# Mutating a minibinder against a Streptomyces DeoR-like protein

Our target is a DeoR-like helix-turn-helix domain-containing protein from Streptomyces: MPEQITRRGWLLLAIQGEPGPISTGRAEQLLATTPWSCHRNTARKDLRALHRRGLLRAVEANGRRTYTPTITGGGAG

Our starting design is a helical minibinder of 68 residues: MSRREIFSEMKSLLLELMEAAEKKSPEFERVVERLERFMERIRESGMDAEFMEEVALDFIEYYRRKMQ

Folding the sequences together gives this model.
Amino acid sequence: MPEQITRRGWLLLAIQGEPGPISTGRAEQLLATTPWSCHRNTARKDLRALHRRGLLRAVEANGRRTYTPTITGGGAG
Amino acid sequence: MSRREIFSEMKSLLLELMEAAEKKSPEFERVVERLERFMERIRESGMDAEFMEEVALDFIEYYRRKMQ
């Protein structure tokens, strides 16, 4: 539980450092740079949890889902 | 430093902290100091750092306990 909270906080920080919206695949790559033991669905679950809490926005286009931070996306983005 | 660069640097500092804790490295407290100085720079920049400070404190508290 505390590890899940710190992991999701770190992932949200990492997403804010990305040049644009990120896919589940990119989130997997980001988590793979960490010492956390992640399952293949960890990134997808983390992104869904952050989105459900309103911390990410989801953009769906052509069957692809990407995520961007809610705060960074104010007005302009 | 741009907003994106700031978040990217913090991401890297937290990764260093985690890795130092995993290894029980004597460098752990130096990484804590670097993170604290980084947060001071963010506050001086006028950026809203409340979220970043919460994450930093959570990481320091959690991983310092793991060092023991």
């Amino acid at each position: 539980m505390p590890e899940q909270i710190t992991r999701r906080g770190w992932l949200l920080l990492a997403i804010q450092g990305e040049p644009g919206p990120i896919s589940t695949g990119r989130a997997e790559q980001l988590l793979a740079t960490t010492p956390w033991s992640c399952h293949r669905n960890t990134a997808r679950k983390d992104l869904r949890a952050l989105h459900r809490r309103g911390l990410l926005r989801a953009v769906e286009a052509n069957g692809r889902r990407t995520y961007t931070p809610t705060i960074t996306g104010g007005g302009a983005g | 430093m741009s907003r994106r660069e700031i978040f990217s640097e913090m991401k890297s500092l937290l990764l260093e902290l985690m890795e130092a804790a995993e290894k029980k490295s004597p460098e752990f407290e130096r990484v804590v100091e670097r993170l604290e100085r980084f947060m001071e720079r963010i506050r001086e920049s006028g950026m809203d750092a409340e979220f970043m400070e919460e994450v930093a404190l959570d990481f320091i508290e959690y991983y310092r306990r793991k060092m023991q």

Let's begin with the site. A target helix displays Trp10, Leu13 and Gln16, and a nearby loop adds Thr34, Pro35 and Trp36. The binder lays its first and third helices across this largely hydrophobic surface.

Every verdict on binding here, like every structure, comes from computation and not from measurement. Each trial mutates the current lead, meaning the best design so far, and is compared with it.

## Leu17 to Ile

We first change Leu17 to Ile in the binder's first helix, and predicted affinity decreases. Neither side chain stays in contact with the target, so the interface offers no explanation. Isoleucine branches close to the backbone and may suit the helix less well.

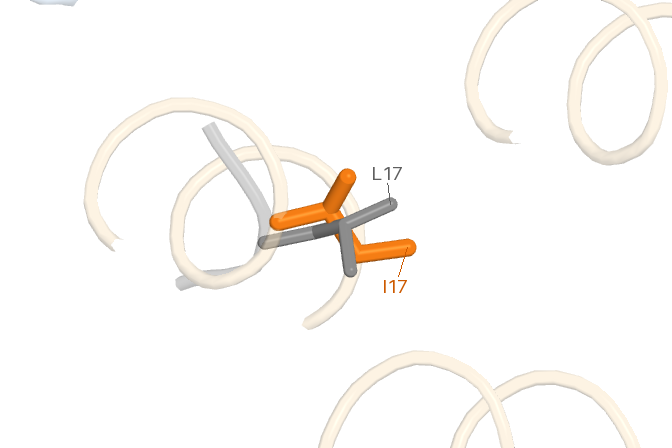
Leu17 to Ile, with the old side chain gray and the new one orange; target residues, blue in close-ups, are too distant to appear here. Throughout, dashed lines are the polar contacts of just the one model drawn; the text follows the consensus of the predictions, so the two can differ.

## Leu14 to Gln and Met18 to Phe

Next we pair Leu14 to Gln with Met18 to Phe in the first helix, for a large predicted loss. In the current lead, Leu14 rests against target Trp10, and Met18 against target Pro35 and Trp36. The variant cannot be placed reliably on the target. Either glutamine's polarity or phenylalanine's rigid bulk could be responsible.

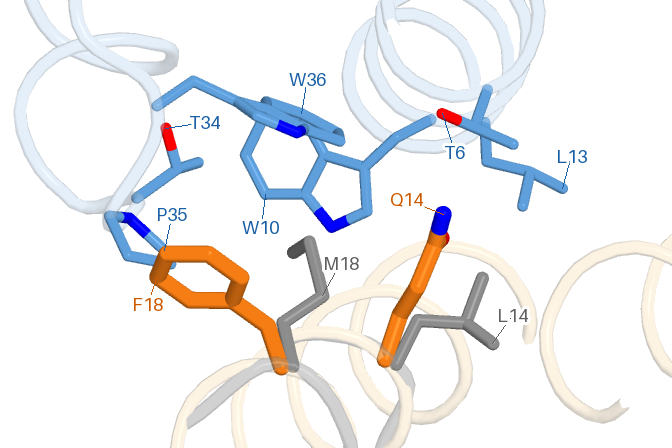
Leu14 to Gln and Met18 to Phe, overlaid on the earlier pose near target Trp10, Pro35 and Trp36.

## Lys11 to Met

Lys11 to Met, also in the first helix, is predicted to be strongly deleterious. The lysine lies against target Trp10 and Ala14, and its backbone hydrogen-bonds to Trp10. With methionine, the binding arrangement becomes uncertain. The contacts don't explain this, since methionine could in principle preserve them.

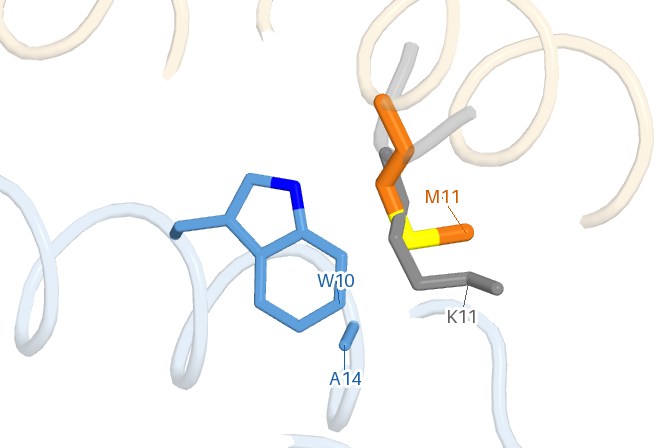
Lys11 to Met, beside target Trp10 and Ala14.

## Leu14 to Phe

Changing Leu14 to Phe gives a design that ranks far lower. Leucine's contact with target Trp10 gives way to a complex too uncertain to interpret. Both side chains are hydrophobic, so the likely issue is shape: there may be no room for a ring beside the tryptophan.

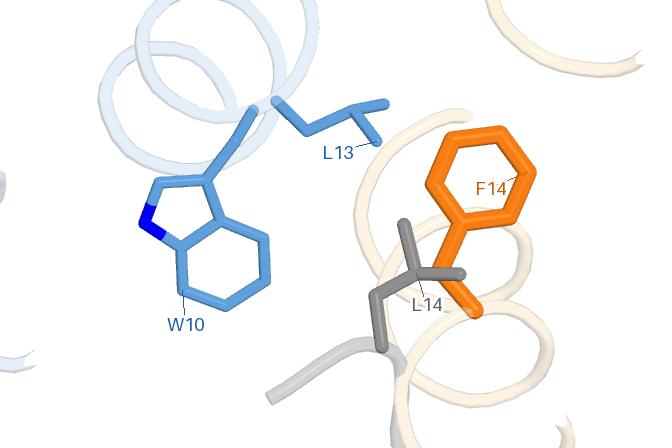
Leu14 to Phe, beside target Trp10 and Leu13.

## Val55 to Trp

Over in the third helix, Val55 to Trp is predicted to be very harmful. The small valine sits against target Leu13, while the variant finds no convincing fit. Tryptophan is much larger and plausibly holds the two surfaces apart.

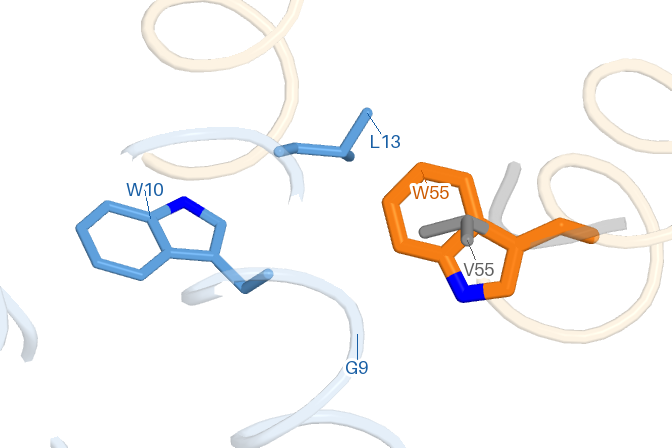
Val55 to Trp, overlaid on the earlier pose near target Gly9, Trp10 and Leu13.

## Lys11 to Trp

We return to the first helix with Lys11 to Trp, and predicted affinity decreases sharply. No dependable complex emerges to show what replaces lysine's contacts with target Trp10 and Ala14. A broad double ring may be too much for the space that a slender chain occupies.

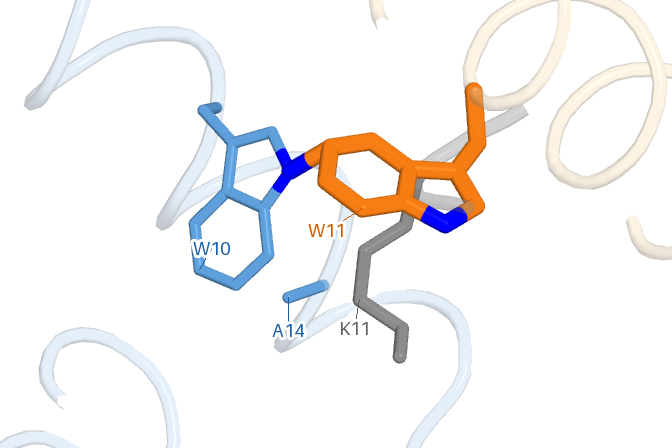
Lys11 to Trp, beside target Trp10 and Ala14.

## Met18 to Lys

Met18 to Lys brings a predicted loss. Methionine meets the rings of target Pro35 and Trp36, whereas the lysine variant's placement is unclear. Both side chains are long and flexible, which suggests that the charge is unwelcome on this nonpolar patch.

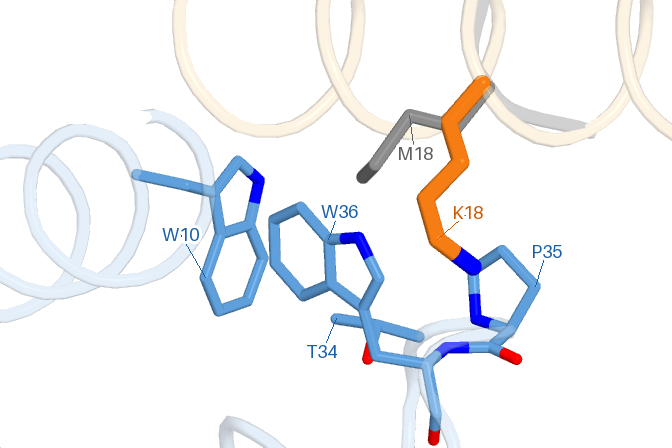
Met18 to Lys, overlaid on the earlier pose near target Thr34, Pro35 and Trp36.

## Phe51 to Ser

With Phe51 to Ser in the third helix, the design ranks lower. Phenylalanine covers target Leu12 and Leu13, and we have no trustworthy view of the serine's contacts. Serine may be too short to offer anything in exchange for that packing.

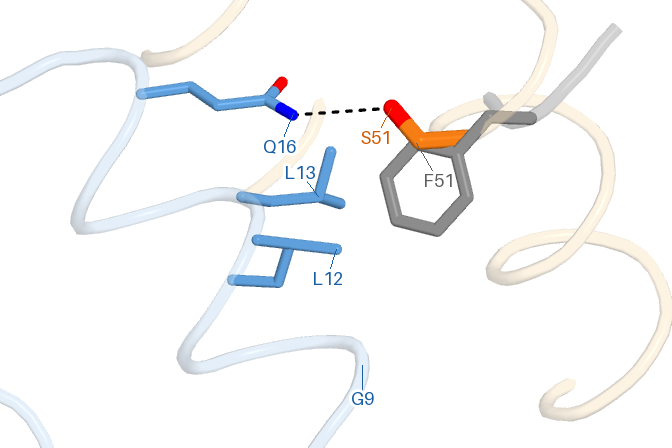
Phe51 to Ser, near target Leu12, Leu13 and Gln16.

## Arg3 to His

Arg3 to His, at the start of the first helix, is predicted to be harmful. Arginine hydrogen-bonds to target Gln16, and with histidine the binder has no well-defined position. The shorter side chain probably lacks the reach for that bond.

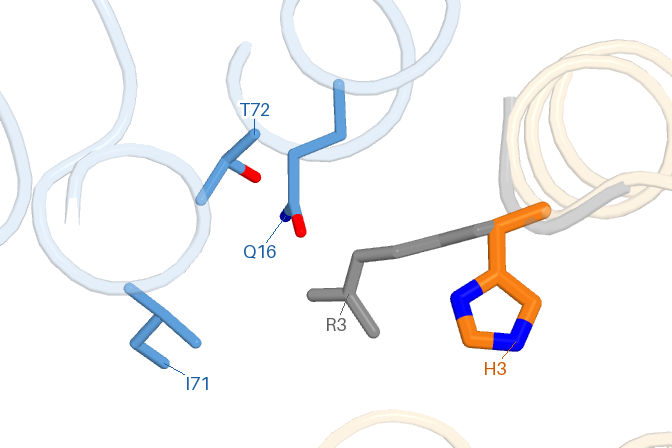
Arg3 to His, overlaid on the earlier pose near target Gln16, Ile71 and Thr72.

## Arg3 to Met and Glu22 to Ile

Together, Arg3 to Met and Glu22 to Ile, at opposite ends of the first helix, produce a large predicted loss. In the current lead, Arg3 bonds to target Gln16 and Glu22 touches target Pro35; the variant's contacts are unresolved. Methionine cannot replace arginine's hydrogen-bond donors, but we cannot separate the two mutations. The starting design remains the current lead.

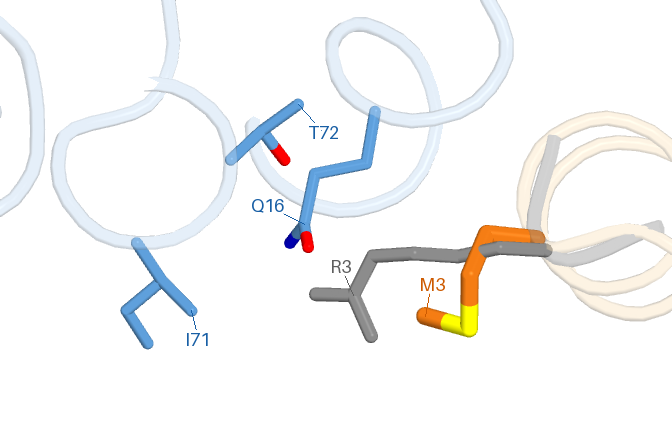
Arg3 to Met, overlaid on the earlier pose near target Gln16, Ile71 and Thr72.

## Glu19 to Leu

Glu19 to Leu, late in the first helix, is predicted to be beneficial. Glutamate has no lasting contact with the target, but leucine settles against target Pro35. Proline's ring is a good nonpolar partner, so leucine seems to extend the hydrophobic interface at its edge. We carry this mutation forward.

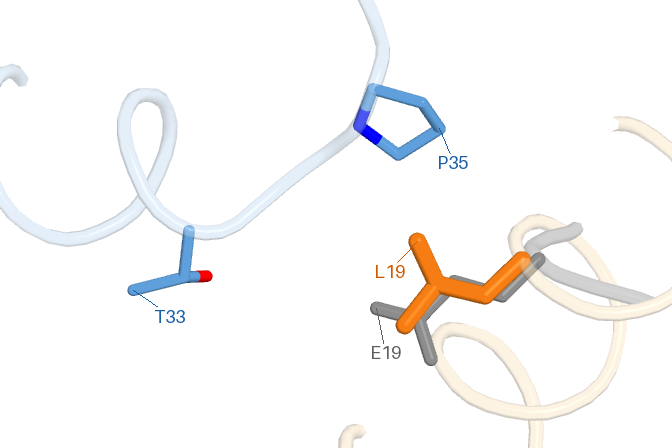
Glu19 to Leu, beside target Thr33 and Pro35.

## Leu15 to Ile

One helical turn back, Leu15 to Ile ranks far lower. Leucine fits against target Thr33 and Thr34, while the isoleucine variant yields no credible docking. These residues are isomers, so moving a branch appears enough to upset the fit, the helix, or both.

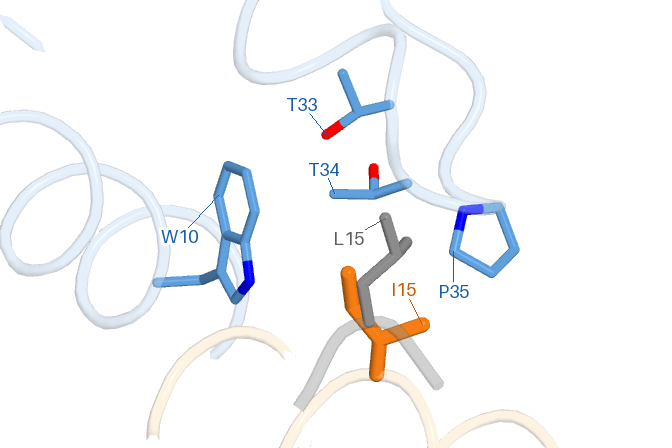
Leu15 to Ile, near target Trp10, Thr33, Thr34 and Pro35.

## Asp48 to Asn

Now we change Asp48 to Asn in the loop before the third helix, and predicted affinity increases. Neither residue consistently touches the target at this stage, so contacts don't account for the result. Removing a negative charge might help the loop or the overall electrostatics. Asn48 joins Leu19 in the current lead.

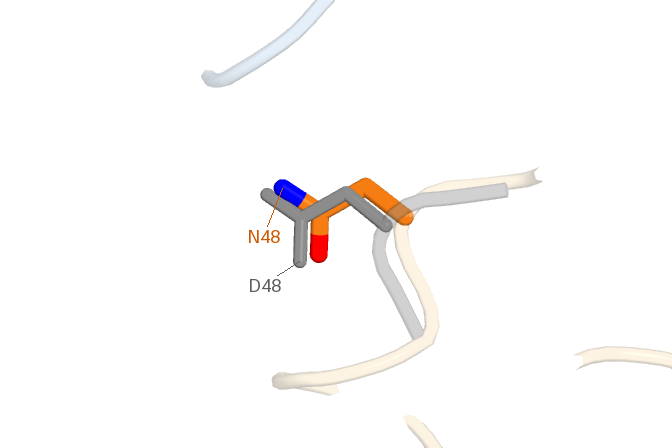
Asp48 to Asn, with no target residue near enough to draw.

## Lys11 to Leu and Phe51 to Asn

Combining Lys11 to Leu in the first helix with Phe51 to Asn in the third gives a predicted gain. Leu11 keeps the backbone hydrogen bond to target Trp10 and the packing against Trp10 and Ala14, and also reaches Leu13. Asn51 gives up target Leu13, stays against Leu12 and hydrogen-bonds to Gln16.

Other binder residues adjust. Arg3 shifts its bond to the backbone of target Gln16, Phe7 meets target Gly17, and Leu15 meets target Trp10, while Arg4 loses its packing against target Gly17 and Glu18.

Recall the predicted losses at both positions earlier. Leucine may have a shape that methionine and tryptophan lack, and asparagine may reach a partner that serine cannot. But neither mutation is tested alone, and the background has changed, so the credit goes to the pair. We keep both.

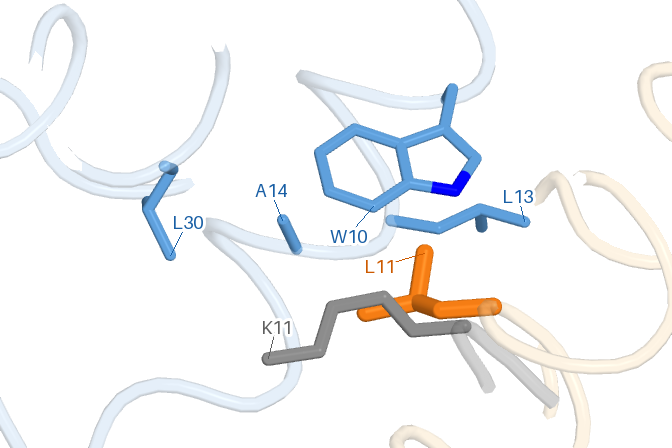
Lys11 to Leu, among target Trp10, Leu13, Ala14 and Leu30.

## Leu15 to Phe

Leu15 to Phe is predicted to be strongly deleterious. In the current lead, Leu15 nestles among target Trp10, Thr34 and Trp36. Phenylalanine touches Pro35 instead, and the backbone bond from binder Leu11 to target Trp10 disappears. The ring apparently cannot use leucine's niche, and it may displace the neighbouring turn of helix.

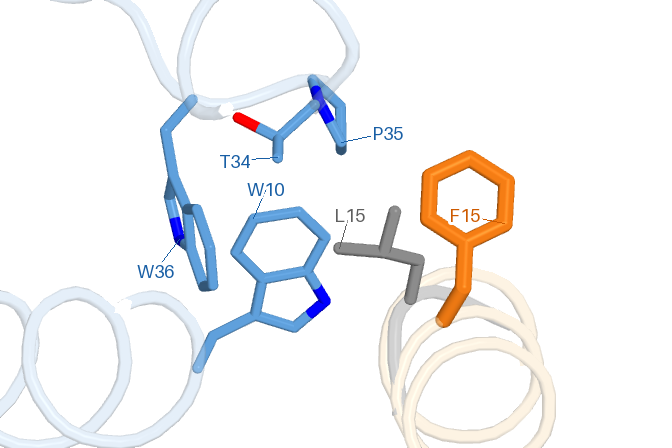
Leu15 to Phe, near target Trp10, Thr34, Pro35 and Trp36.

## Glu54 to Met and Tyr62 to Ile

In the third helix, Glu54 to Met with Tyr62 to Ile is predicted to be helpful. Glu54 only grazes target Arg53, whereas Met54 lies against target Leu55. Ile62 retains tyrosine's contacts with target Pro2 and Thr6 and trades Glu3 for Ile5.

Elsewhere, binder Arg3 gains a hydrogen bond to the backbone of target Glu18, Leu15 reaches target Pro35, and Asn48 meets target Ile71. Both mutations match nonpolar side chains with nonpolar partners, which may explain the result, though their separate shares are unknown. Both stay.

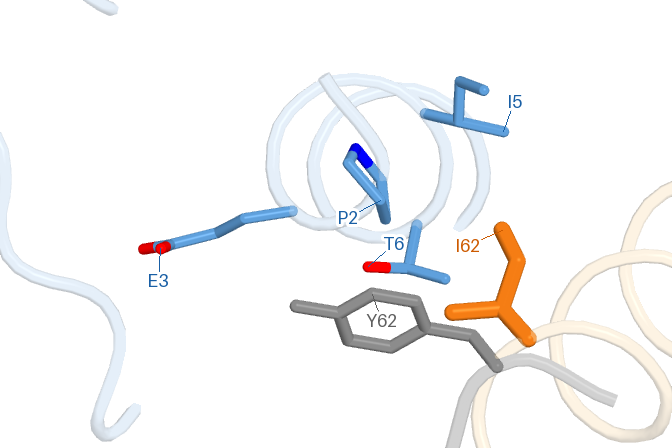
Tyr62 to Ile, beside target Pro2, Glu3, Ile5 and Thr6.

## The resulting design

The best design overall carries Lys11 to Leu, Glu19 to Leu, Asp48 to Asn, Phe51 to Asn, Glu54 to Met and Tyr62 to Ile. It ranks far higher than the start, and its interface is predicted with confidence.

Here is its sequence: MSRREIFSEMLSLLLELMLAAEKKSPEFERVVERLERFMERIRESGMNAENMEMVALDFIEIYRRKMQ

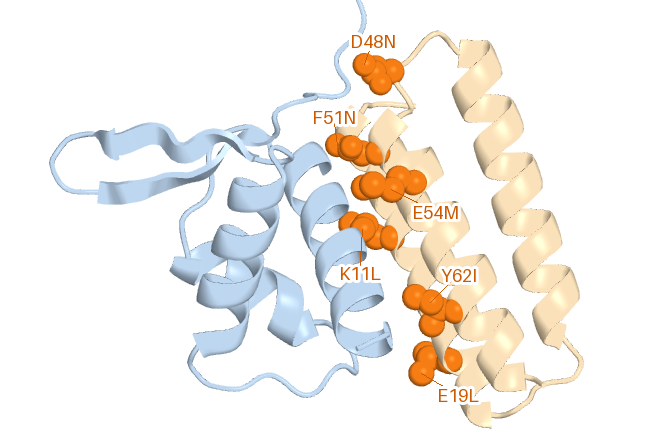
The whole final complex, with the target pale blue, the binder pale orange and the side chains that differ from the start as orange spheres.

## What this target wants

The predictions favor a closely fitted hydrophobic centre. Binder Phe7, Met10, Leu11, Leu14, Met52, Val55 and Phe59 cover target Trp10 and Leu13, while binder Leu15, Met18 and Leu19 gather around the target's Pro35 loop. Among the variants tried, leucine is preferred at binder positions 14 and 15, uncharged methionine at 18 and small valine at 55.

Around that centre, the predictions favor a long hydrogen-bond donor at binder position 3, reaching the backbone of target Gln16, Glu18 and Thr72, and neutral asparagine at 48. They also favor two pairs: Leu11 with an amide at 51 facing target Gln16, and nonpolar Met54 and Ile62 facing target Leu55 and Ile5.

They advise against aromatic bulk at binder positions 11, 14, 15 and 55, isoleucine at 15 or 17, methionine at 11, lysine at 18 and serine at 51. Added hydrophobicity is favored here where its shape appears to fit, and an unused position at the edge of the interface is a good place to try it.